# Mutating a minibinder against methylglyoxal synthase

The target, methylglyoxal synthase from Reinekea thalattae: MKGKRNIALVAHDNKKKDLVEWAMQKQPLFETIGIFATGTTGRLIEEALGRPVQKLLSGPLGGDQQIGAKIAEGEIDLLIFFWDPLEPQPHDPDIKALLRIAALYNIPVACNRASADFMIHSPLLHEGYEREAPDFSLYTERQVATLS

The starting minibinder, 76 residues long: HDDDDDDDEEEELLEELEKEALAKYNEYRERFGPDAEETHEIHWELITVLILRGEIKKAKEVIDERAAEIEAELAQ

The target site is mostly helical, mixing nonpolar residues (Leu61, Ala69, Ala72, Ile101) with polar ones (Gln65, Glu73, Asp94). The binder meets it mainly through helices 2 and 3. All structures and binding outcomes here are computed, not measured. Each design is made from, and compared with, the best so far, called the reference.

## Asp7→Ser and His43→Phe

Q: Binder Asp7 has no lasting target contact, while His43 lies against target Gln65 and hydrogen-bonds to it. Is the Asp7→Ser, His43→Phe design predicted to bind more strongly?

A: Yes, it appears to, and it becomes the reference. Phe43 gives up the hydrogen bond but stays against Gln65, now joined by binder Ile47. Nonpolar packing may suit this spot, though neither mutation is tested alone.

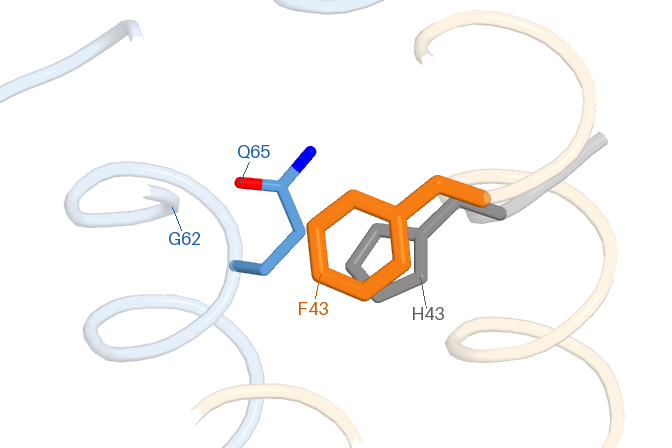
His43→Phe near target Gly62 and Gln65, with the old side chain gray, the new one orange and target residues blue. Each close-up shows one of several predicted models, with close polar atoms joined by dashes; the discussion ignores those that don't recur across predictions.

## Ile63→Leu, Ala67→Tyr and Ile70→Ser

Q: In binder helix 3, Ile63 touches target Gln65 and Gln66, Ala67 target Leu57, and Ile70 target Leu61. Does a design with Ile63→Leu, Ala67→Tyr and Ile70→Ser hold on more tightly?

A: Seemingly not; its predicted grip loosens greatly, and no reliable bound structure emerges. Tyrosine may crowd the interface while serine withdraws nonpolar cover from Leu61.

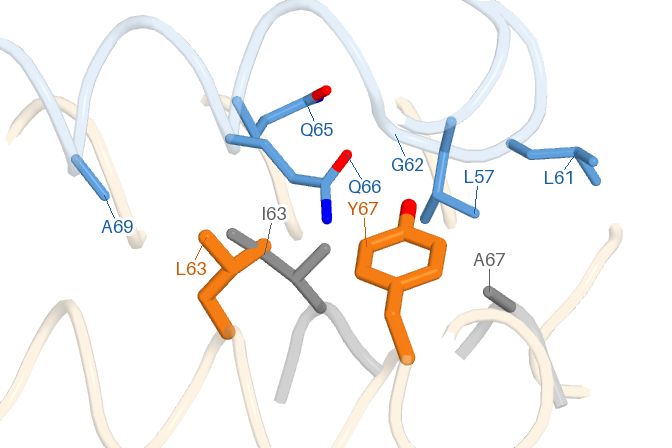
Ile63→Leu and Ala67→Tyr near target Leu57, Leu61, Gln65 and Gln66.

## His40→Trp and Ile70→Met

Q: Binder His40 hydrogen-bonds to target Asp94, and binder Ile70 rests on target Leu61. True or false: His40→Trp with Ile70→Met would cost some binding.

A: True, predicted binding drops. Trp40 keeps the hydrogen bond and presses against target Gln65, Pro93 and Asp94, while Met70 still meets Leu61. These contacts do not explain the loss.

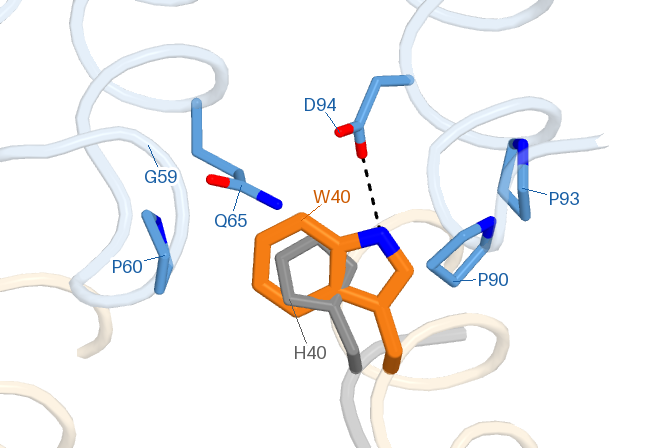
His40→Trp near target Gln65, Pro93 and Asp94.

## Glu10→His, Leu14→Gln and His40→Thr

Q: Binder Glu10 touches target Thr140, Val144 and the like-charged Glu141; Leu14 grazes target Thr140; His40 bonds to target Asp94. Imagine making Glu10→His, Leu14→Gln and His40→Thr. How would affinity compare?

A: Predicted affinity is lower than the reference's. None of the new residues holds a steady contact. Those losses probably outweigh relief from charge repulsion and binder Ile51's added packing on target Gly68 and Ile101.

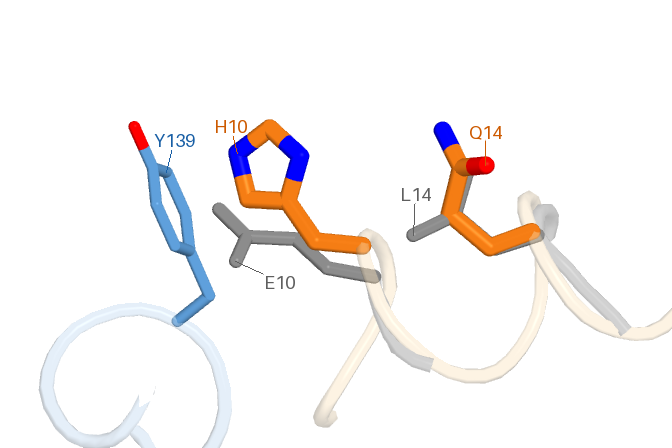
Glu10→His and Leu14→Gln near target Tyr139, with the old binder overlaid on the new pose.

## Ile56→Phe

Q: Ile56, in binder helix 3, sits against target Ala69, Ala72 and Glu73. How would you tag Ile56→Phe: better, worse or tie?

A: Worse, by prediction. Phe56 loses Ala69, which binder Ile51 picks up. Binder Lys60 loses its salt bridge to Glu73, and binder Glu41 and Trp44 leave target Pro93. The larger ring may shift the binder's seating.

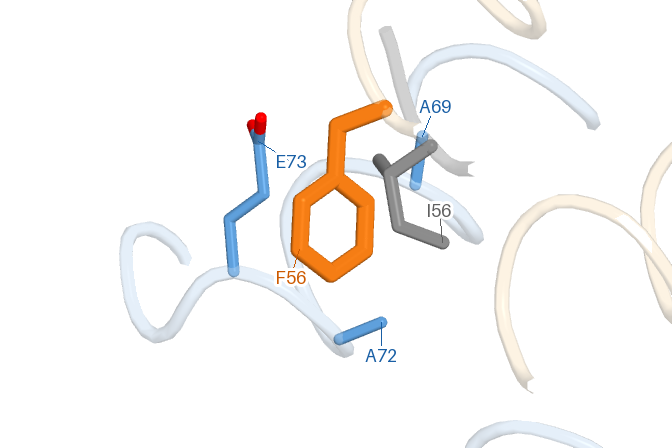
Ile56→Phe beside target Ala69, Ala72 and Glu73.

## Asp5→Asn

Q: Asp5, early in binder helix 1, has no stable target partner. What's the verdict on Asp5→Asn?

A: Neutral: predicted binding is about unchanged, and the reference stays. Asn5 finds no partner either, so this charge probably matters little. Binder Glu41 loses touch with target Pro93 at no evident cost.

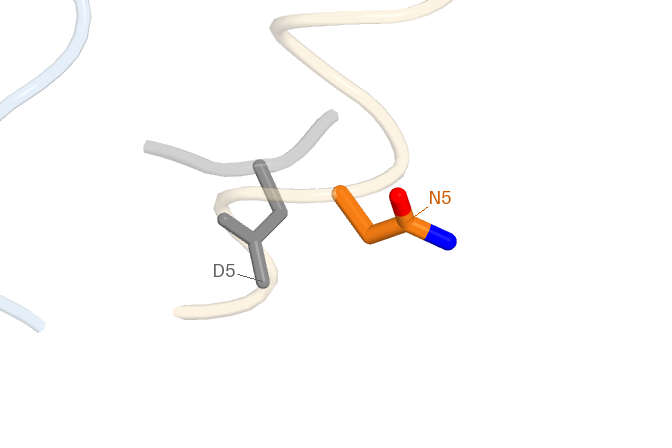
Asp5→Asn, with the old binder overlaid on the new pose and no target residue close enough to draw.

## Phe43→Glu, Leu52→Ile and Ile56→Arg

Q: Binder Phe43 covers target Gln65, Leu52 brushes target Leu104 and Tyr139, and Ile56 meets target Ala69, Ala72 and Glu73. Are Phe43→Glu, Leu52→Ile and Ile56→Arg together predicted to strengthen binding?

A: No, binding is predicted to be far weaker, with no dependable pose. Putting charges at two packing positions may be costly, since charged groups resist leaving water.

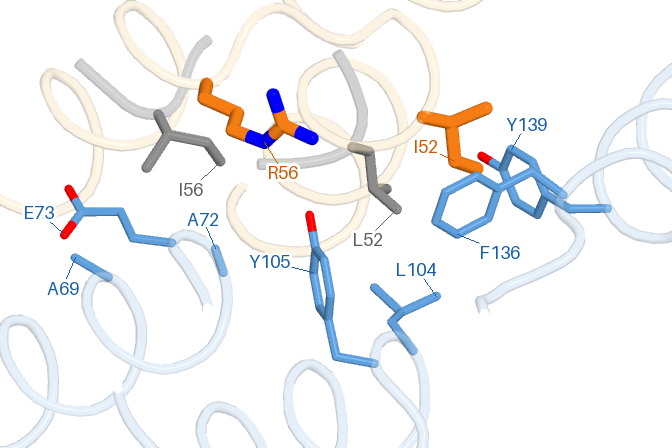
Ile56→Arg and Leu52→Ile near target Ala72, Glu73, Leu104 and Tyr139.

## Phe43→Trp and Glu71→Leu

Q: Binder Phe43 rests on target Gln65, and binder Glu71 only skims target Leu61. Does Phe43→Trp with Glu71→Leu tighten the hold?

A: Seemingly not; the modelled grip loosens. Trp43 still meets Gln65 and Leu71 settles against Leu61, so the contacts offer no clear cause.

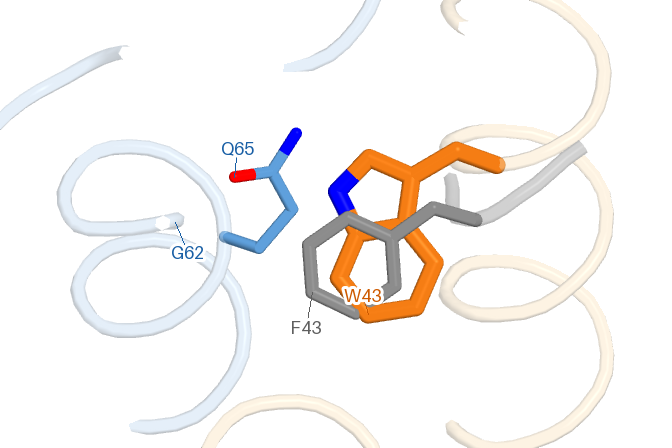
Phe43→Trp beside target Gly62 and Gln65.

## Ile51→Tyr

Q: Ile51, in binder helix 2, nestles against target Ala72 and Tyr105. True or false: Ile51→Tyr would cost some binding.

A: True, some predicted binding is lost. Tyr51 touches target Gly68, Ala69, Ala72 and Ile101, hydrogen-bonds to the target backbone at Gln65 and Ala69, and makes a backbone hydrogen bond with Tyr105. Yet binder Ile47 loses Gln65, Ile56 loses Ala72, and Lys60 nears the like-charged target Lys70. Making room for the ring probably disturbs its neighbours.

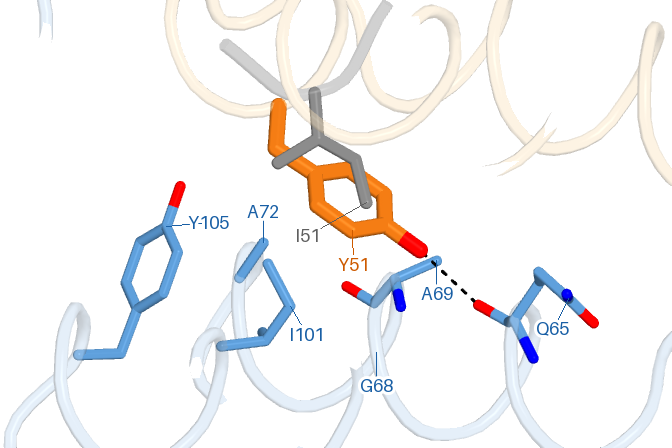
Ile51→Tyr among target Gln65, Ala69, Ala72, Ile101 and Tyr105.

## Asp4→Ile

Q: Asp4, in binder helix 1, makes no sustained target contact. Imagine changing only Asp4→Ile. How would affinity compare?

A: Computed affinity is roughly unchanged, and the mutation is not kept. Ile4 does not engage the target either, which likely explains the tie.

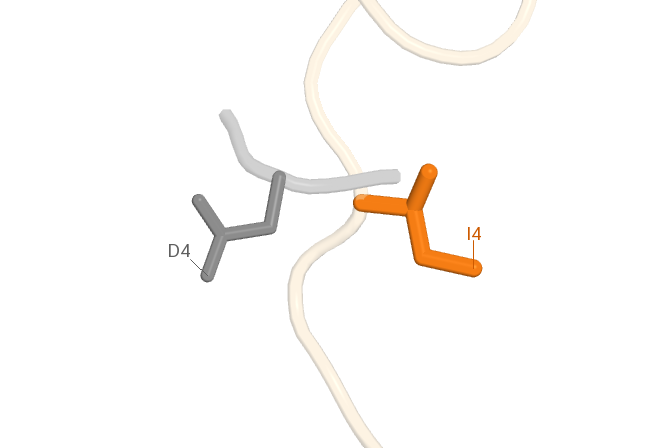
Asp4→Ile, with the old binder overlaid on the new pose and no target residue in drawing range.

## Ile51→Gly and Asp64→Leu

Q: Binder Ile51 contacts target Ala72 and Tyr105, while binder Asp64 just reaches target Gln66. Is Ile51→Gly with Asp64→Leu better, worse or a tie?

A: Far worse in prediction, and the binder cannot be placed with confidence. Glycine removes a packing side chain and tends to destabilize helices, although Leu64 may share the blame.

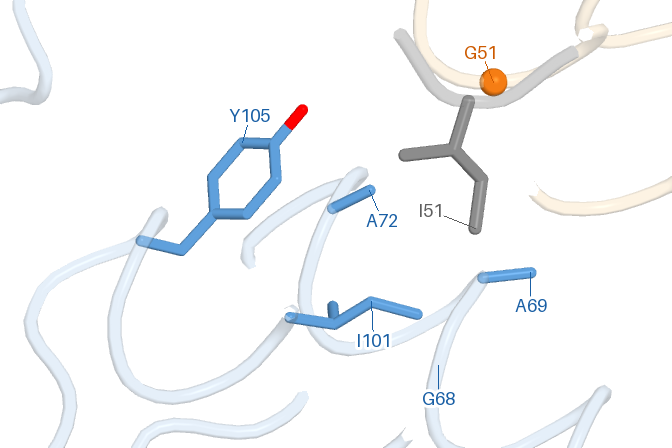
Ile51→Gly near target Ala72, Ile101 and Tyr105, with the variant overlaid on the earlier design's pose.

## His40→Ile

Q: His40, in binder helix 2, hydrogen-bonds to target Asp94. What's the verdict on His40→Ile?

A: Unfavourable, with weaker predicted binding. Ile40 has no steady contact, and binder Trp44 also loses its bond to Asp94. Isoleucine's side chain cannot donate a hydrogen bond, so the carboxylate is probably left short of partners.

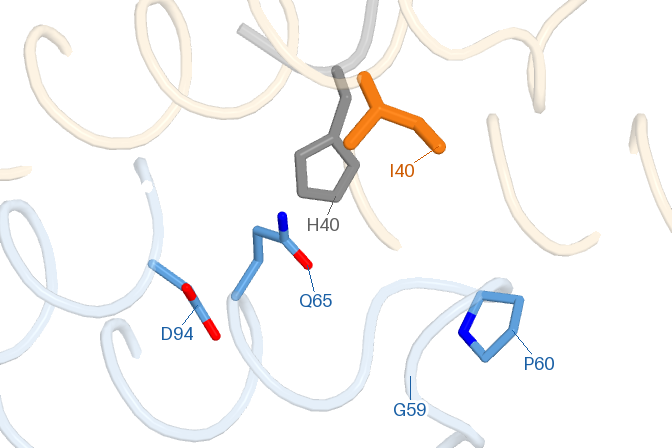
His40→Ile near target Pro60, Gln65 and Asp94.

## Ile51→Ala and Ile56→Val

Q: Binder Ile51 touches target Ala72 and Tyr105, and binder Ile56 touches target Ala69, Ala72 and Glu73. Is the Ile51→Ala, Ile56→Val design predicted to bind more strongly?

A: No, it is predicted to bind much more weakly, without a convincing complex. Shortening both side chains plausibly leaves a gap around Ala72.

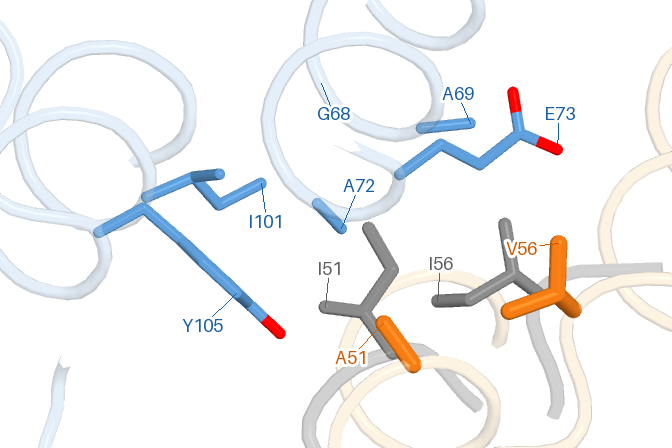
Ile51→Ala and Ile56→Val near target Ala69, Ala72 and Tyr105, with the variant overlaid on the earlier design's pose.

## Asp2→His

Q: Asp2 lies in a binder loop with no regular target contact. Does the Asp2→His design hold on more tightly?

A: Seemingly not; its predicted grip stays similar, and the reference stands. His2 is probably too remote to matter, and binder Ile56 slips off target Ala72 without apparent penalty.

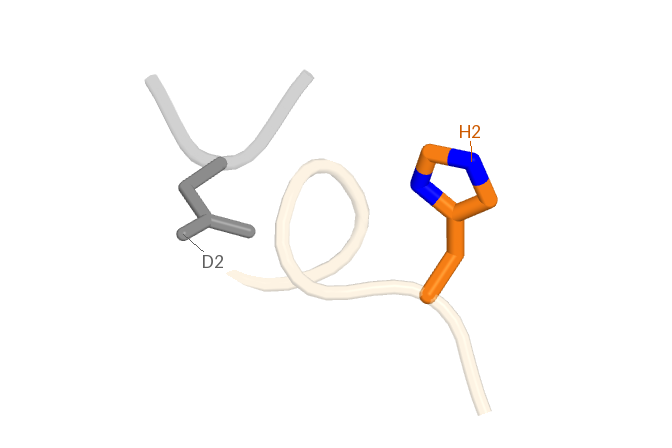
Asp2→His, with the old binder overlaid on the new pose and no target residue near enough to show.

## Trp44→Tyr and Ile63→Met

Q: Binder Trp44 lies among target Asp64, Gln65, Pro93, Asp94, Ala97, Leu98 and Ile101, hydrogen-bonding to Asp94. Binder Ile63 meets target Gln65 and Gln66. True or false: Trp44→Tyr with Ile63→Met would cost binding.

A: True, the predicted loss is large, and the pose becomes uncertain. Tyrosine probably cannot both fill the pocket and reach Asp94 as tryptophan does, though Met63 may contribute.

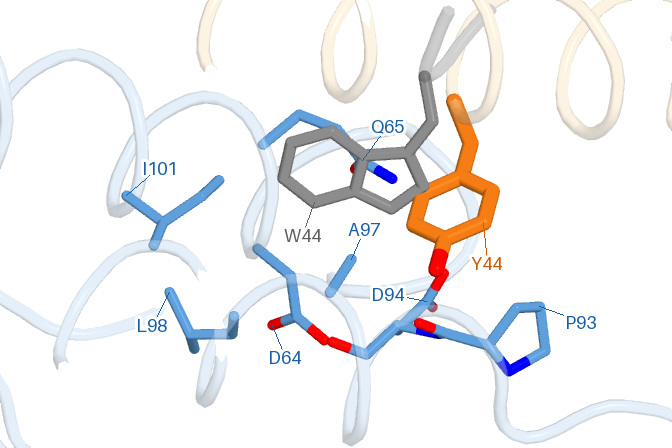
Trp44→Tyr among target Gln65, Pro93, Asp94, Leu98 and Ile101.

## Lys60→Arg and Ile70→Leu

Q: Binder Lys60 lies against target Glu73 and forms a salt bridge with it; binder Ile70 covers target Leu61. Imagine Lys60→Arg with Ile70→Leu. How would affinity compare?

A: Expected affinity is lower than the reference's. Arg60 keeps the bridge but not the packing, Leu70 stays on Leu61, and binder Ile56 loses target Ala72. Shape may matter even when charge and nonpolar character are conserved.

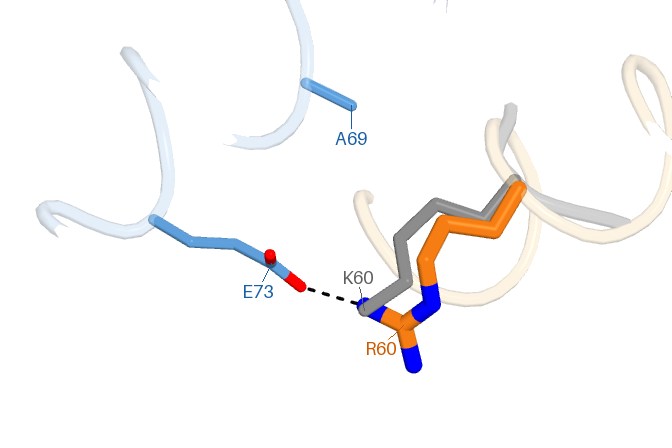
Lys60→Arg beside target Ala69 and Glu73.

## Ala59→Val

Q: Ala59, in binder helix 3, has no persistent target contact. Which tag fits Ala59→Val: better, worse or tie?

A: Better, by prediction, and this design becomes the reference. Val59 lightly touches target Ala69, binder His40 gains packing on target Asp94, and binder Ile56 loses target Ala72. Valine may fill a little spare space, though such small changes explain the gain only partly.

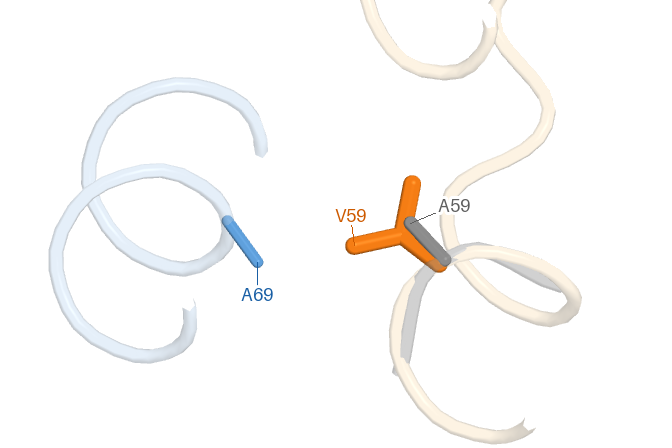
Ala59→Val beside target Ala69.

## Phe43→Tyr, Leu52→Ala and Ile63→Leu

Q: Binder Phe43 meets target Gln65, Leu52 target Tyr139, and Ile63 target Gln65 and Gln66. What's the verdict on Phe43→Tyr, Leu52→Ala and Ile63→Leu?

A: Very unfavourable, with far weaker predicted binding and no trustworthy pose. Alanine may fall short of Tyr139, and the other mutations may upset packing around Gln65. Both designs containing Leu63 fare badly, but neither isolates it.

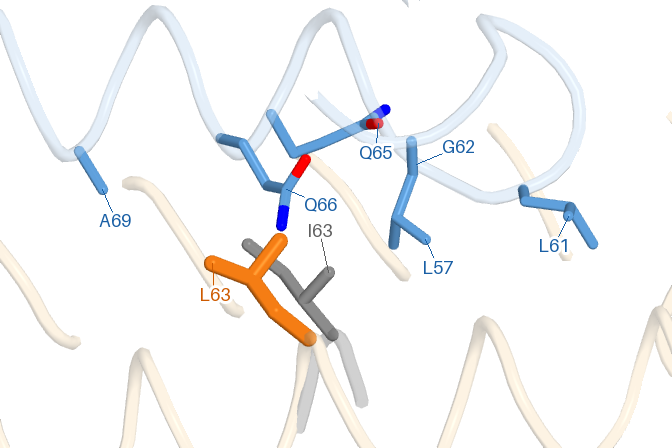
Ile63→Leu near target Gly62, Gln65 and Gln66, with the variant overlaid on the earlier design's pose.

## Asp5→Asn, Leu13→Ile and Lys60→Tyr

Q: Binder Asp5 lacks a steady partner, Leu13 touches target Val144 and Leu147, and Lys60 pairs with target Glu73. Are Asp5→Asn, Leu13→Ile and Lys60→Tyr together predicted to strengthen binding?

A: Yes, predicted binding improves, making this the reference. Asn5 stays unengaged and Ile13 keeps the same partners. Tyr60 lies against target Ala69 and Glu73 and hydrogen-bonds to target Lys70 and Glu73. Binder Ile63 gains target Gly62, while His40 loses its packing on target Asp94. An uncharged ring with a hydroxyl may suit these opposite charges better than lysine, but Tyr60 is never tested alone.

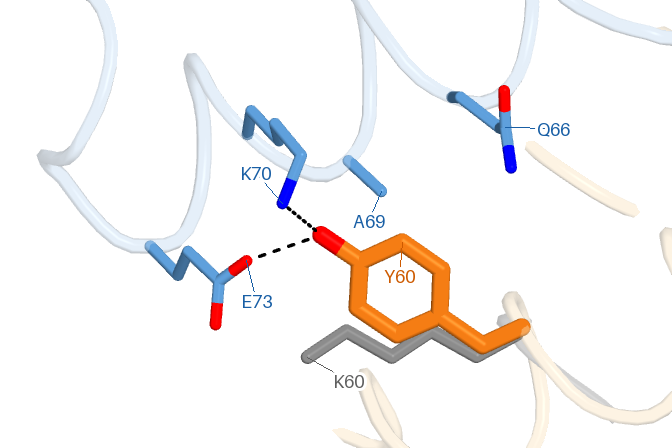
Lys60→Tyr near target Gln66, Ala69, Lys70 and Glu73.

## The best design

The best design carries Asp5→Asn, Asp7→Ser, Leu13→Ile, His43→Phe, Ala59→Val and Lys60→Tyr. It is predicted to bind far better than the start, with a confidently modelled interface.

Its sequence: HDDDNDSDEEEEILEELEKEALAKYNEYRERFGPDAEETHEIFWELITVLILRGEIKKVYEVIDERAAEIEAELAQ

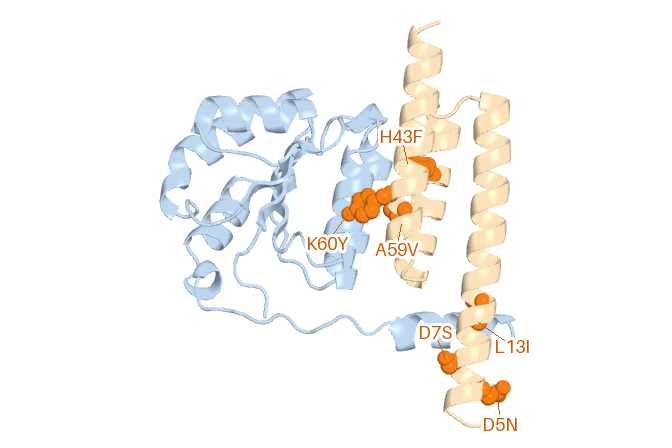
The whole final complex, with the target pale blue, the binder pale orange and side chains that differ from the start as orange spheres.

## What this target wants

In binder helix 2, the predictions favour Trp44 in the pocket by target Asp94, with His40 also bonding to that carboxylate. They favour Phe43 and Ile47 over target Gln65, and a medium-sized nonpolar Ile51 against target Ala72 and Tyr105.

In binder helix 3, they favour Ile56 by target Glu73, a compact Val59 near target Ala69, and Tyr60 spanning target Lys70 and Glu73. The best design also retains Ile63 on target Gln65 and Gln66, Ile70 on target Leu61, and helix 1's Glu10 on target Thr140. Many of these preferences rest on combined mutations; only Val59 improves the prediction in isolation.

The predictions discourage aromatic rings at binder positions 51 and 56, shrinking both together, and removing the hydrogen-bond donor at 40. More tentatively, they discourage charges at 43 and 56. The single mutations at 2, 4 and 5 make little difference. Extra contacts alone do not ensure stronger predicted binding, so check what each new side chain costs its neighbours.